Designing a minibinder against a carboxymuconolactone decarboxylase-like protein

The target is a carboxymuconolactone decarboxylase-like domain-containing protein from Methanosarcinales.

Target sequence: MDMLERLKETNELVKQLHKEYPELTGALTELYKKTGAEGALPKKTKLITLIALAVASKCEWCIAYHVKRALEAGVTKDEMVEACYLTALVFGTSSWMARFVIFI

Starting binder: SAEHEIAFKLFDVYDIIAENDFSSDDTFKIYDFQTDLLDLIMNDRGKPDIEEKIKDKLEELLDSLDEEDKTEETEEALKDFAQAAIDYGNS

In silico complex, binder last:
Amino acid sequence: MDMLERLKETNELVKQLHKEYPELTGALTELYKKTGAEGALPKKTKLITLIALAVASKCEWCIAYHVKRALEAGVTKDEMVEACYLTALVFGTSSWMARFVIFI
Amino acid sequence: SAEHEIAFKLFDVYDIIAENDFSSDDTFKIYDFQTDLLDLIMNDRGKPDIEEKIKDKLEELLDSLDEEDKTEETEEALKDFAQAAIDYGNS
Repeated sequence: MDMLERLKETNELVKQLHKEYPELTGALTELYKKTGAEGALPKKTKLITLIALAVASKCEWCIAYHVKRALEAGVTKDEMVEACYLTALVFGTSSWMARFVIFI
Repeated sequence: SAEHEIAFKLFDVYDIIAENDFSSDDTFKIYDFQTDLLDLIMNDRGKPDIEEKIKDKLEELLDSLDEEDKTEETEEALKDFAQAAIDYGNS
């Protein structure tokens, strides 16, 4: 399945979830909004945490997305690499960790 | 790649939807617009009228959104997604 077909499927699924499960989907959207808002963690710290979670989930697209957002916010390569090693500490040195280094 | 750029701009729009309190109607209009543009570039890539069709869809969307939902940030994100679609469709 090519990337555009996957994007269309994602877009249609998100729309369907809003239609069929407005309360749960709305709650998820609100969670996203509140966790992204200023709080106890600095914005860079939140973004670095999301990179570590993306590497742990072994989702190449999630990694690319969060690395892009982190770079836009001024997160450095060294900071992202350290987050990746923290992931390895808990989840092991899988092939996804090597793939993360390719993205940076 | 052009496909990666489309994906990044599509998710930028998701960020705008999550950060704003759009009406339910406008939220669905935005999702439909994104699906329509993805369909256009998958089906009509390289055709001479694809840029015009994408611009027409963008204009139709912007005209249909409630004014209070049409912030500068929202318009910019939608235009950026449309531009990524145009760049792909012309390649």

All structures and mutation effects here come from computation, and none was measured in an experiment.

Trial 1 makes F28L in the binder's second helix, where phenylalanine rests against the target's K15, H18 and K19. The result is a better predicted binder and becomes the best design so far. Leucine keeps the contacts with H18 and K19, while the binder's T27 gains one with target H18, and its L10 and F11 reach target L7. A smaller side chain may let both helices settle more closely.

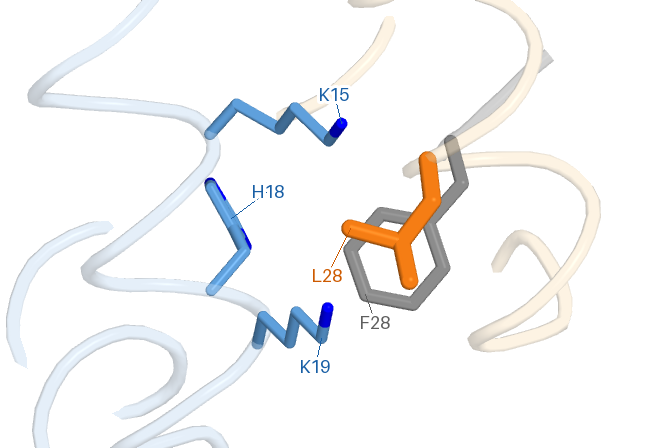
F28L beside target K15, H18 and K19, with the old side chain gray, the new one orange and target residues blue. Throughout, dashed lines are the polar contacts of just the one model drawn; the text counts only contacts that most of the models share.

Trial 2 tries Q34L on the same helix, at a glutamine that only grazes the target's N11. Predicted binding is about the same, so the mutation is not kept. Leucine does pack against N11, but binder F11 loses target L7 and binder M42 loses target K8, which may cancel the gain.

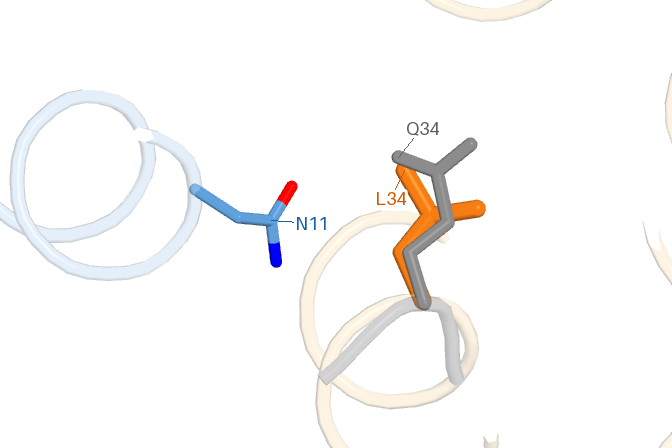
Q34L next to target N11.

Trial 3 moves to the first helix with A7L, replacing an alanine that touches the target's L7 and W61. This is neither a better nor a poorer predicted binder, and alanine stays. Leucine touches only target L7, which the binder's L10 and F11 no longer reach. The added bulk seems merely to displace its neighbors.

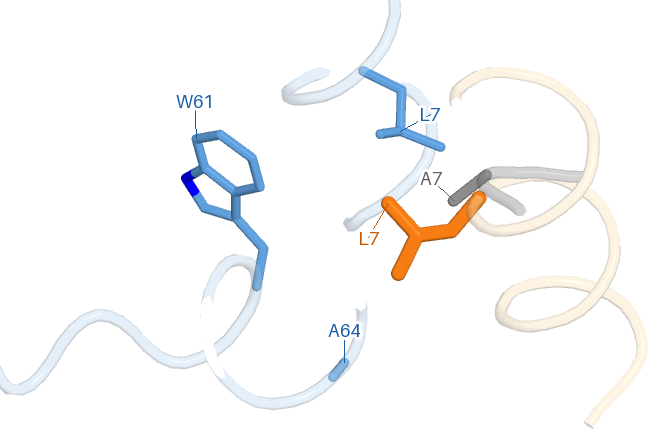
A7L among target L7, W61 and A64.

Trial 4 introduces F8M, where the binder's ring lies on target A64, Y65 and K68. Expected binding hardly changes, and the mutation is set aside. Methionine reaches the same three residues, suggesting that a flexible nonpolar chain can stand in for the ring.

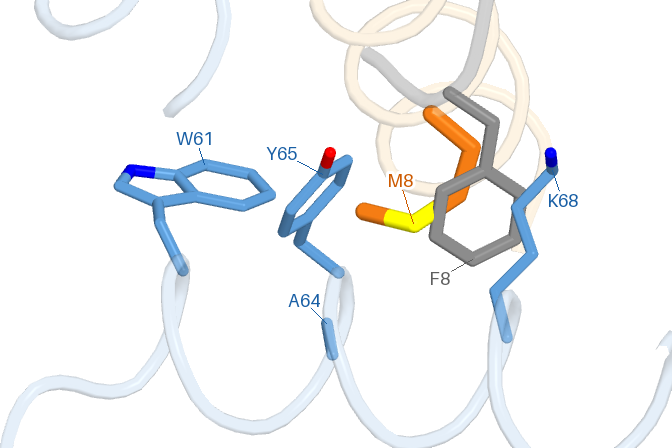
F8M facing target W61, A64, Y65 and K68.

Trial 5 tests L38Y, at a second-helix leucine in contact with the target's L7 and K8. The design is expected to be a weaker binder and is dropped. Tyrosine keeps both contacts and adds target L4, but binder I6 loses L4, and binder L10 and F11 lose target L7. The rigid ring probably crowds a patch that the two helices share.

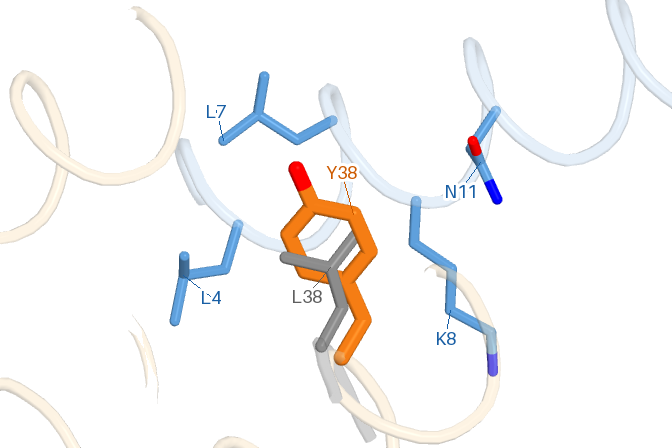
L38Y with target L4, L7, K8 and N11.

Trial 6 combines L10D + T35S. The binder's L10 packs against target L7, while its T35 hydrogen-bonds to target N11 and touches E12. The pair gives a far poorer predicted binder and is discarded. The complex cannot be modelled reliably, so there are no new contacts to read. A charge placed against a leucine is a plausible cause, since burying a carboxylate is costly, but this trial does not separate the mutations.

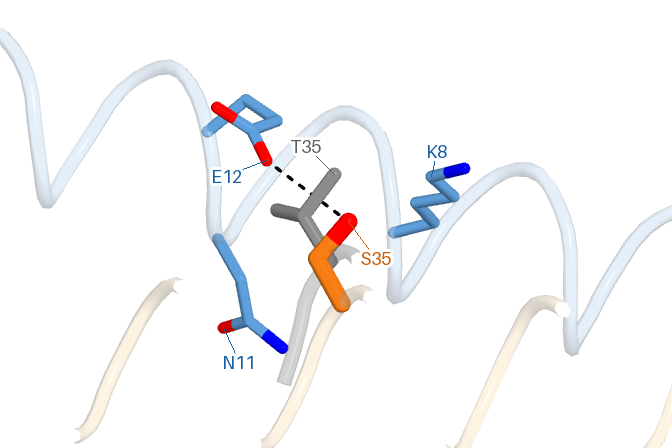
T35S near target K8, N11 and E12.

Trial 7 pairs L10Y + A18Q on the first helix. The leucine touches target L7, and the alanine is barely within reach of target T29 and K33. This design is expected to be a stronger binder, and both mutations are carried forward. Tyrosine packs against the target's L7, N11 and W61 and hydrogen-bonds to N11, a bond that binder Y14 gives up. Glutamine hydrogen-bonds to target T29 and lies against Y32. Both larger side chains combine packing with a polar contact, so either or both may account for the gain.

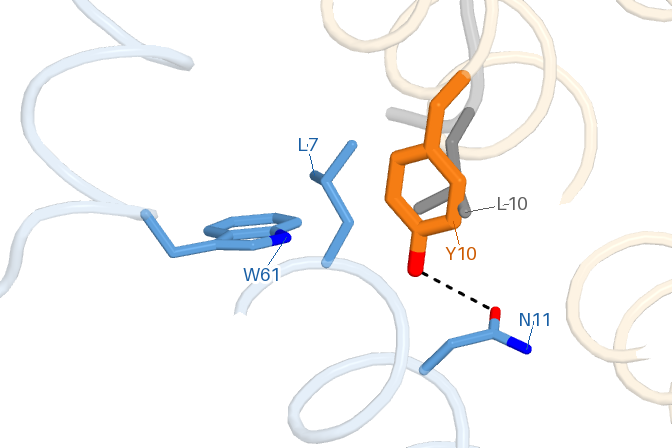
L10Y alongside target L7, N11 and W61.

Trial 8 makes D15L + Y31F. The binder's D15 hydrogen-bonds to target Y32 and Y65. Its Y31 lies across target V14, K15 and H18, with a hydrogen bond to H18 and a backbone hydrogen bond to N11. A poorer predicted binder results, and neither mutation is kept. Leucine only brushes target Y65 and R69, while phenylalanine retains everything except the bond to H18. The lost hydrogen bonds likely matter, though the share of each mutation is unknown.

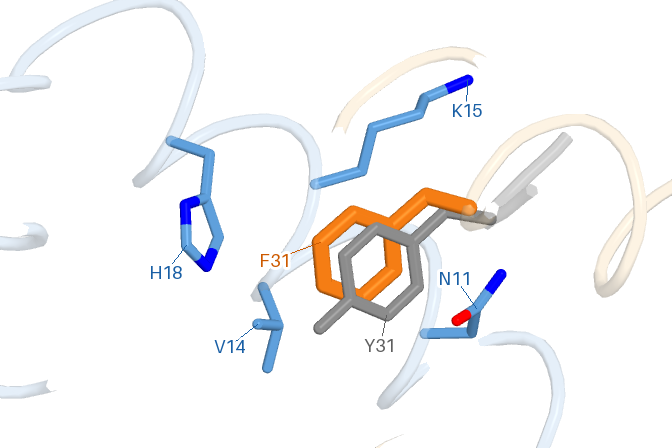
Y31F against target N11, V14, K15 and H18.

Trial 9 tries Y10M + L28D, replacing the tyrosine that spans target L7, N11 and W61 and the leucine that now rests on target K19. The design is expected to be a much weaker binder and is rejected. Methionine holds only L7, and aspartate touches target K15 without forming a salt bridge. Binder F11 also loses target L7, A64 and K68. Thinner packing at either site could be responsible, and nearby lysines evidently do not guarantee an acid a partner.

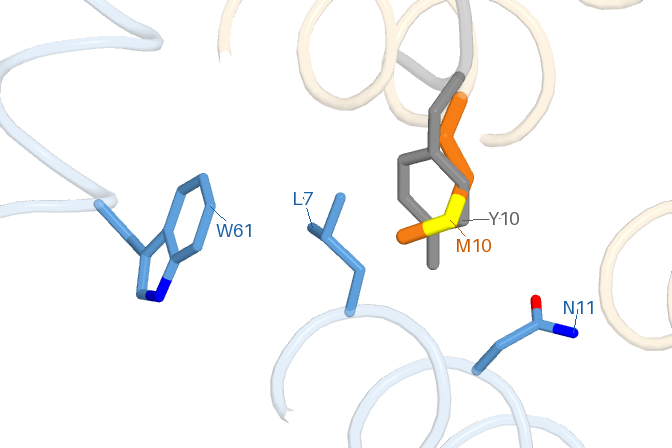
Y10M with target L7, N11 and W61.

Trial 10 makes the single mutation L28Y, again at the leucine on target K19. It yields a far poorer predicted binder, so leucine remains. Tyrosine still touches K19, and the binder's D12 and D15 gain salt bridges to target R69, but binder Y10 loses target W61 and binder F11 loses target K68. These shifts do not readily explain so large a drop. Together with trial 1, the result suggests that an aromatic ring fits here less well than leucine.

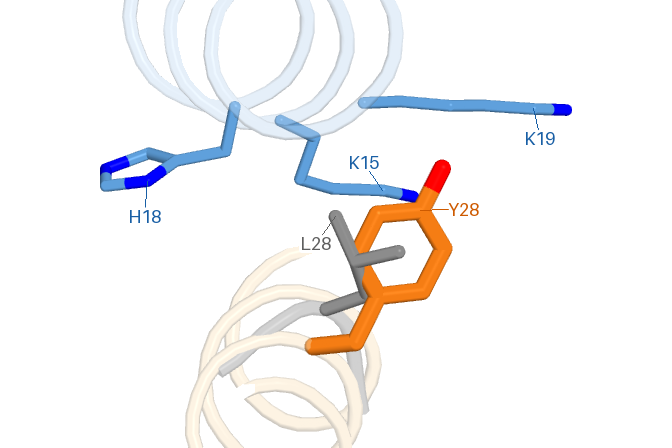
L28Y beside target K15, H18 and K19.

Trial 11 returns to Q34L, with the glutamine still at the fringe of target N11. This time the design is a better predicted binder and becomes the best design so far. Leucine again packs against N11, although binder Y31 loses its hydrogen bond to target H18. The background differs from trial 2 by L10Y + A18Q, and binder Y10 also touches N11, so it may give leucine a more suitable neighbor.

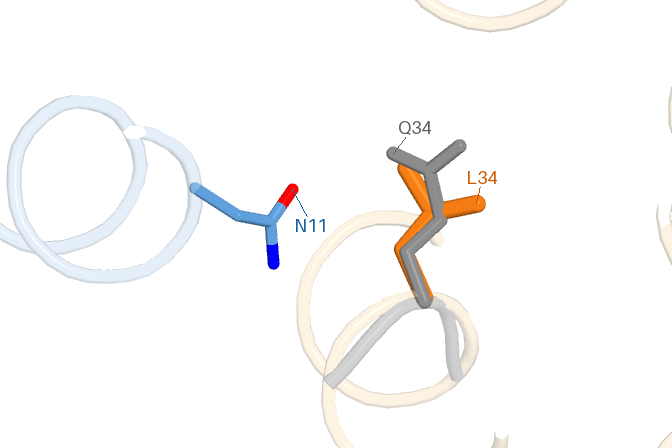
Q34L and the target's N11.

Trial 12 combines I6S + M42H. Both original residues touch target L4, and the methionine also meets target E5. The outcome is a poorer predicted binder, and the pair is dropped. Serine still contacts L4, while histidine hydrogen-bonds to E5 but leaves L4. Two polar replacements probably cover this target leucine less well, although contacts also shift elsewhere and neither mutation is tested alone.

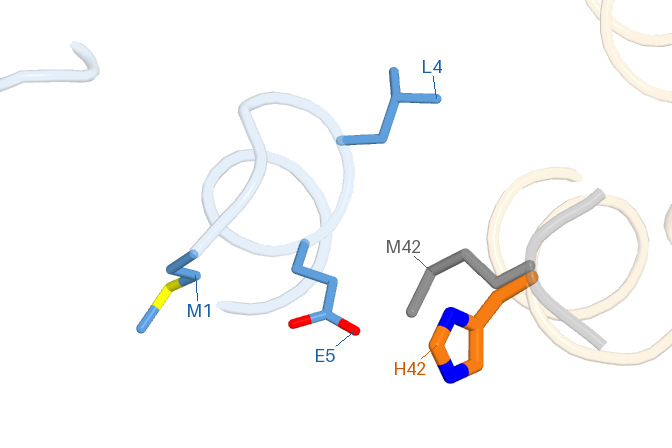
M42H near target M1, L4 and E5.

Trial 13 introduces F8W + T35S. At this stage the phenylalanine touches target K68, and the threonine hydrogen-bonds to target N11 and E12. The design is expected to be a stronger binder, and both mutations are kept. Tryptophan extends from K68 to target L71, while serine retains only the bond to E12. The wider ring is a plausible source of the gain, but the two effects are not isolated. That serine is tolerated here also points toward L10D as the problem in trial 6.

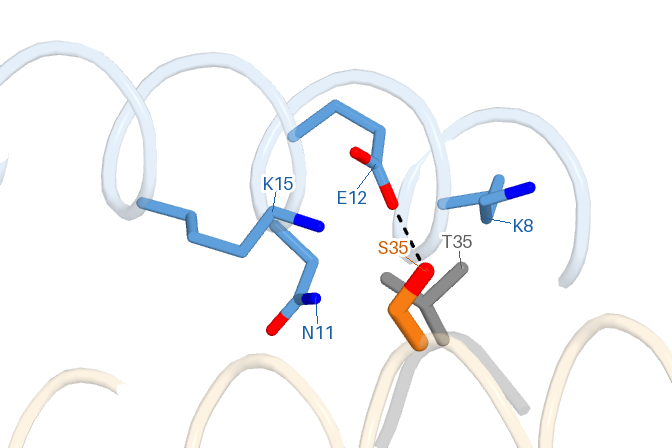
T35S among target K8, N11, E12 and K15.

Trial 14 tests L38R, at the leucine lying on target L7 and K8. Predicted binding stays about level, and leucine is retained. Arginine preserves both contacts, hydrogen-bonds to the backbone of target L4 and forms a salt bridge with target E5, but brings its charge close to the positive K8. Its flexible stem may fit where tyrosine's ring does not, with repulsion offsetting the new bonds.

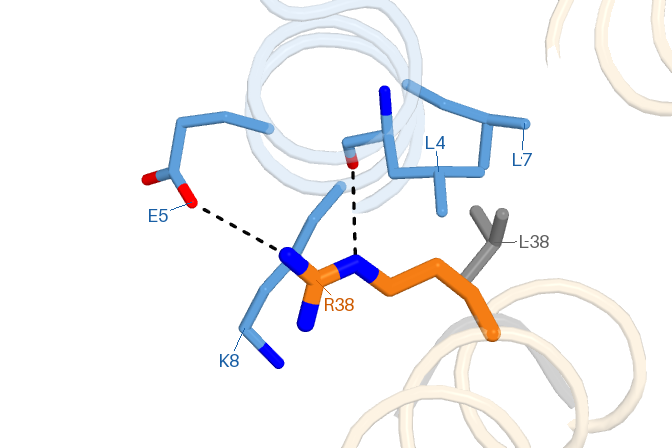
L38R facing target L4, E5, L7 and K8.

Trial 15 makes L34Q, at a leucine that by now only skims target N11. The reversal is expected to be a weaker binder, so leucine stays. Glutamine is just as marginal a contact, and the interface offers no explanation. The result agrees with trial 11, and perhaps leucine helps by supporting the binder's own helix packing.

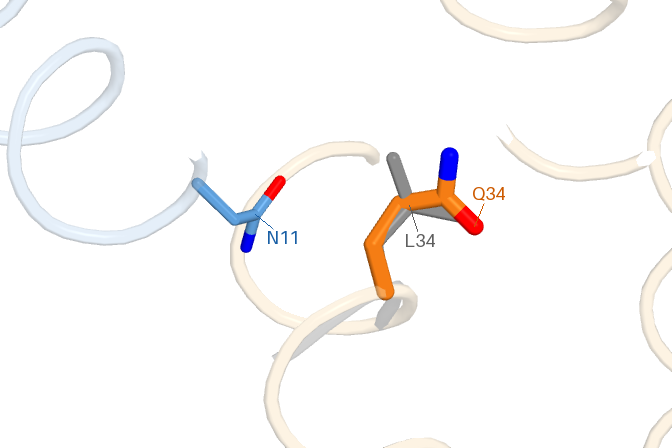
L34Q next to target N11.

Trial 16 tries D12Y, at a first-helix aspartate that forms a salt bridge with target K68 but sits near the negative target E72. This is a far poorer predicted binder and is not kept. Tyrosine scarcely reaches K68, and binder D15 takes over both the salt bridge and the unfavorable approach to E72. The original charge pair appears to be worth more than relief from the repulsion.

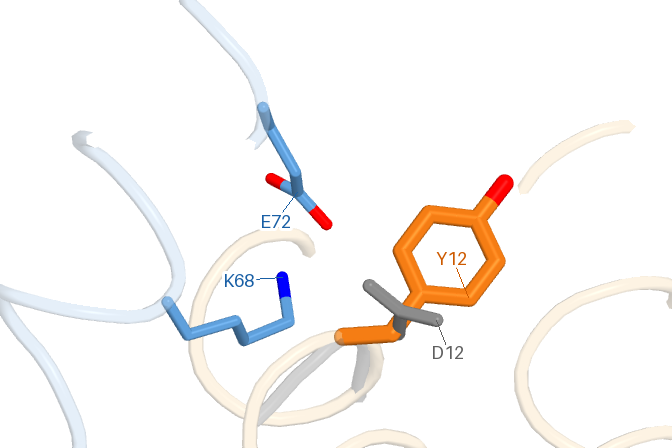
D12Y with target K68 and E72.

The best design overall comes from trial 13 and carries F8W + L10Y + A18Q + F28L + Q34L + T35S. It is a far better predicted binder than the starting design, and its interface is modelled with confidence.

Final binder: SAEHEIAWKYFDVYDIIQENDFSSDDTLKIYDFLSDLLDLIMNDRGKPDIEEKIKDKLEELLDSLDEEDKTEETEEALKDFAQAAIDYGNS

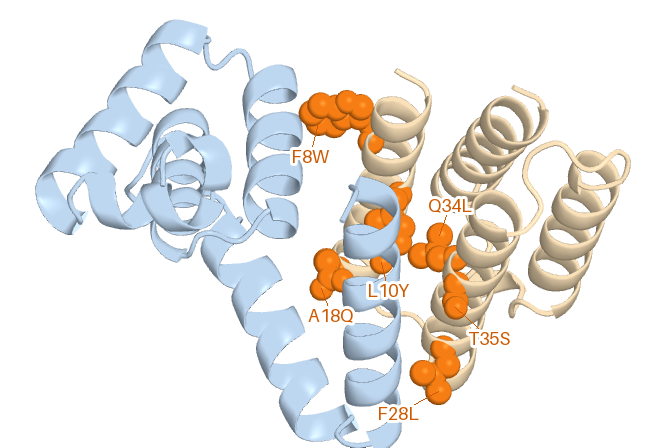
The final complex, with the target pale blue, the binder pale orange and side chains that differ from the start as orange spheres.

Against this target, the predictions favor an aromatic face on the binder's first helix: W8 against target K68 and L71, Y10 across target L7, N11 and W61, and F11 and Y14 on target W61 and Y65. They favor polar partners beside it, with binder D12 paired to target K68, D15 hydrogen-bonded to target Y32 and Y65, and Q18 resting on target Y32. Alanine is enough at binder position 7.

On the second helix, the predictions favor leucine at positions 28 and 34, Y31 across target V14, K15 and H18, and a small hydroxyl side chain at 35 facing target E12. The binder's nonpolar I6, L38 and M42 cover the target's L4 and L7 region, while its D32 and D39, never varied, pair with target K15 and K8. The changes to avoid are an aromatic ring at binder position 28, tyrosine at 12 or 38, and a return to glutamine at 34. On the less certain evidence of paired mutations, the predictions also disfavor aspartate at 10 or 28, polar residues at both 6 and 42, and removing the hydrogen-bonding groups at 15 and 31 together.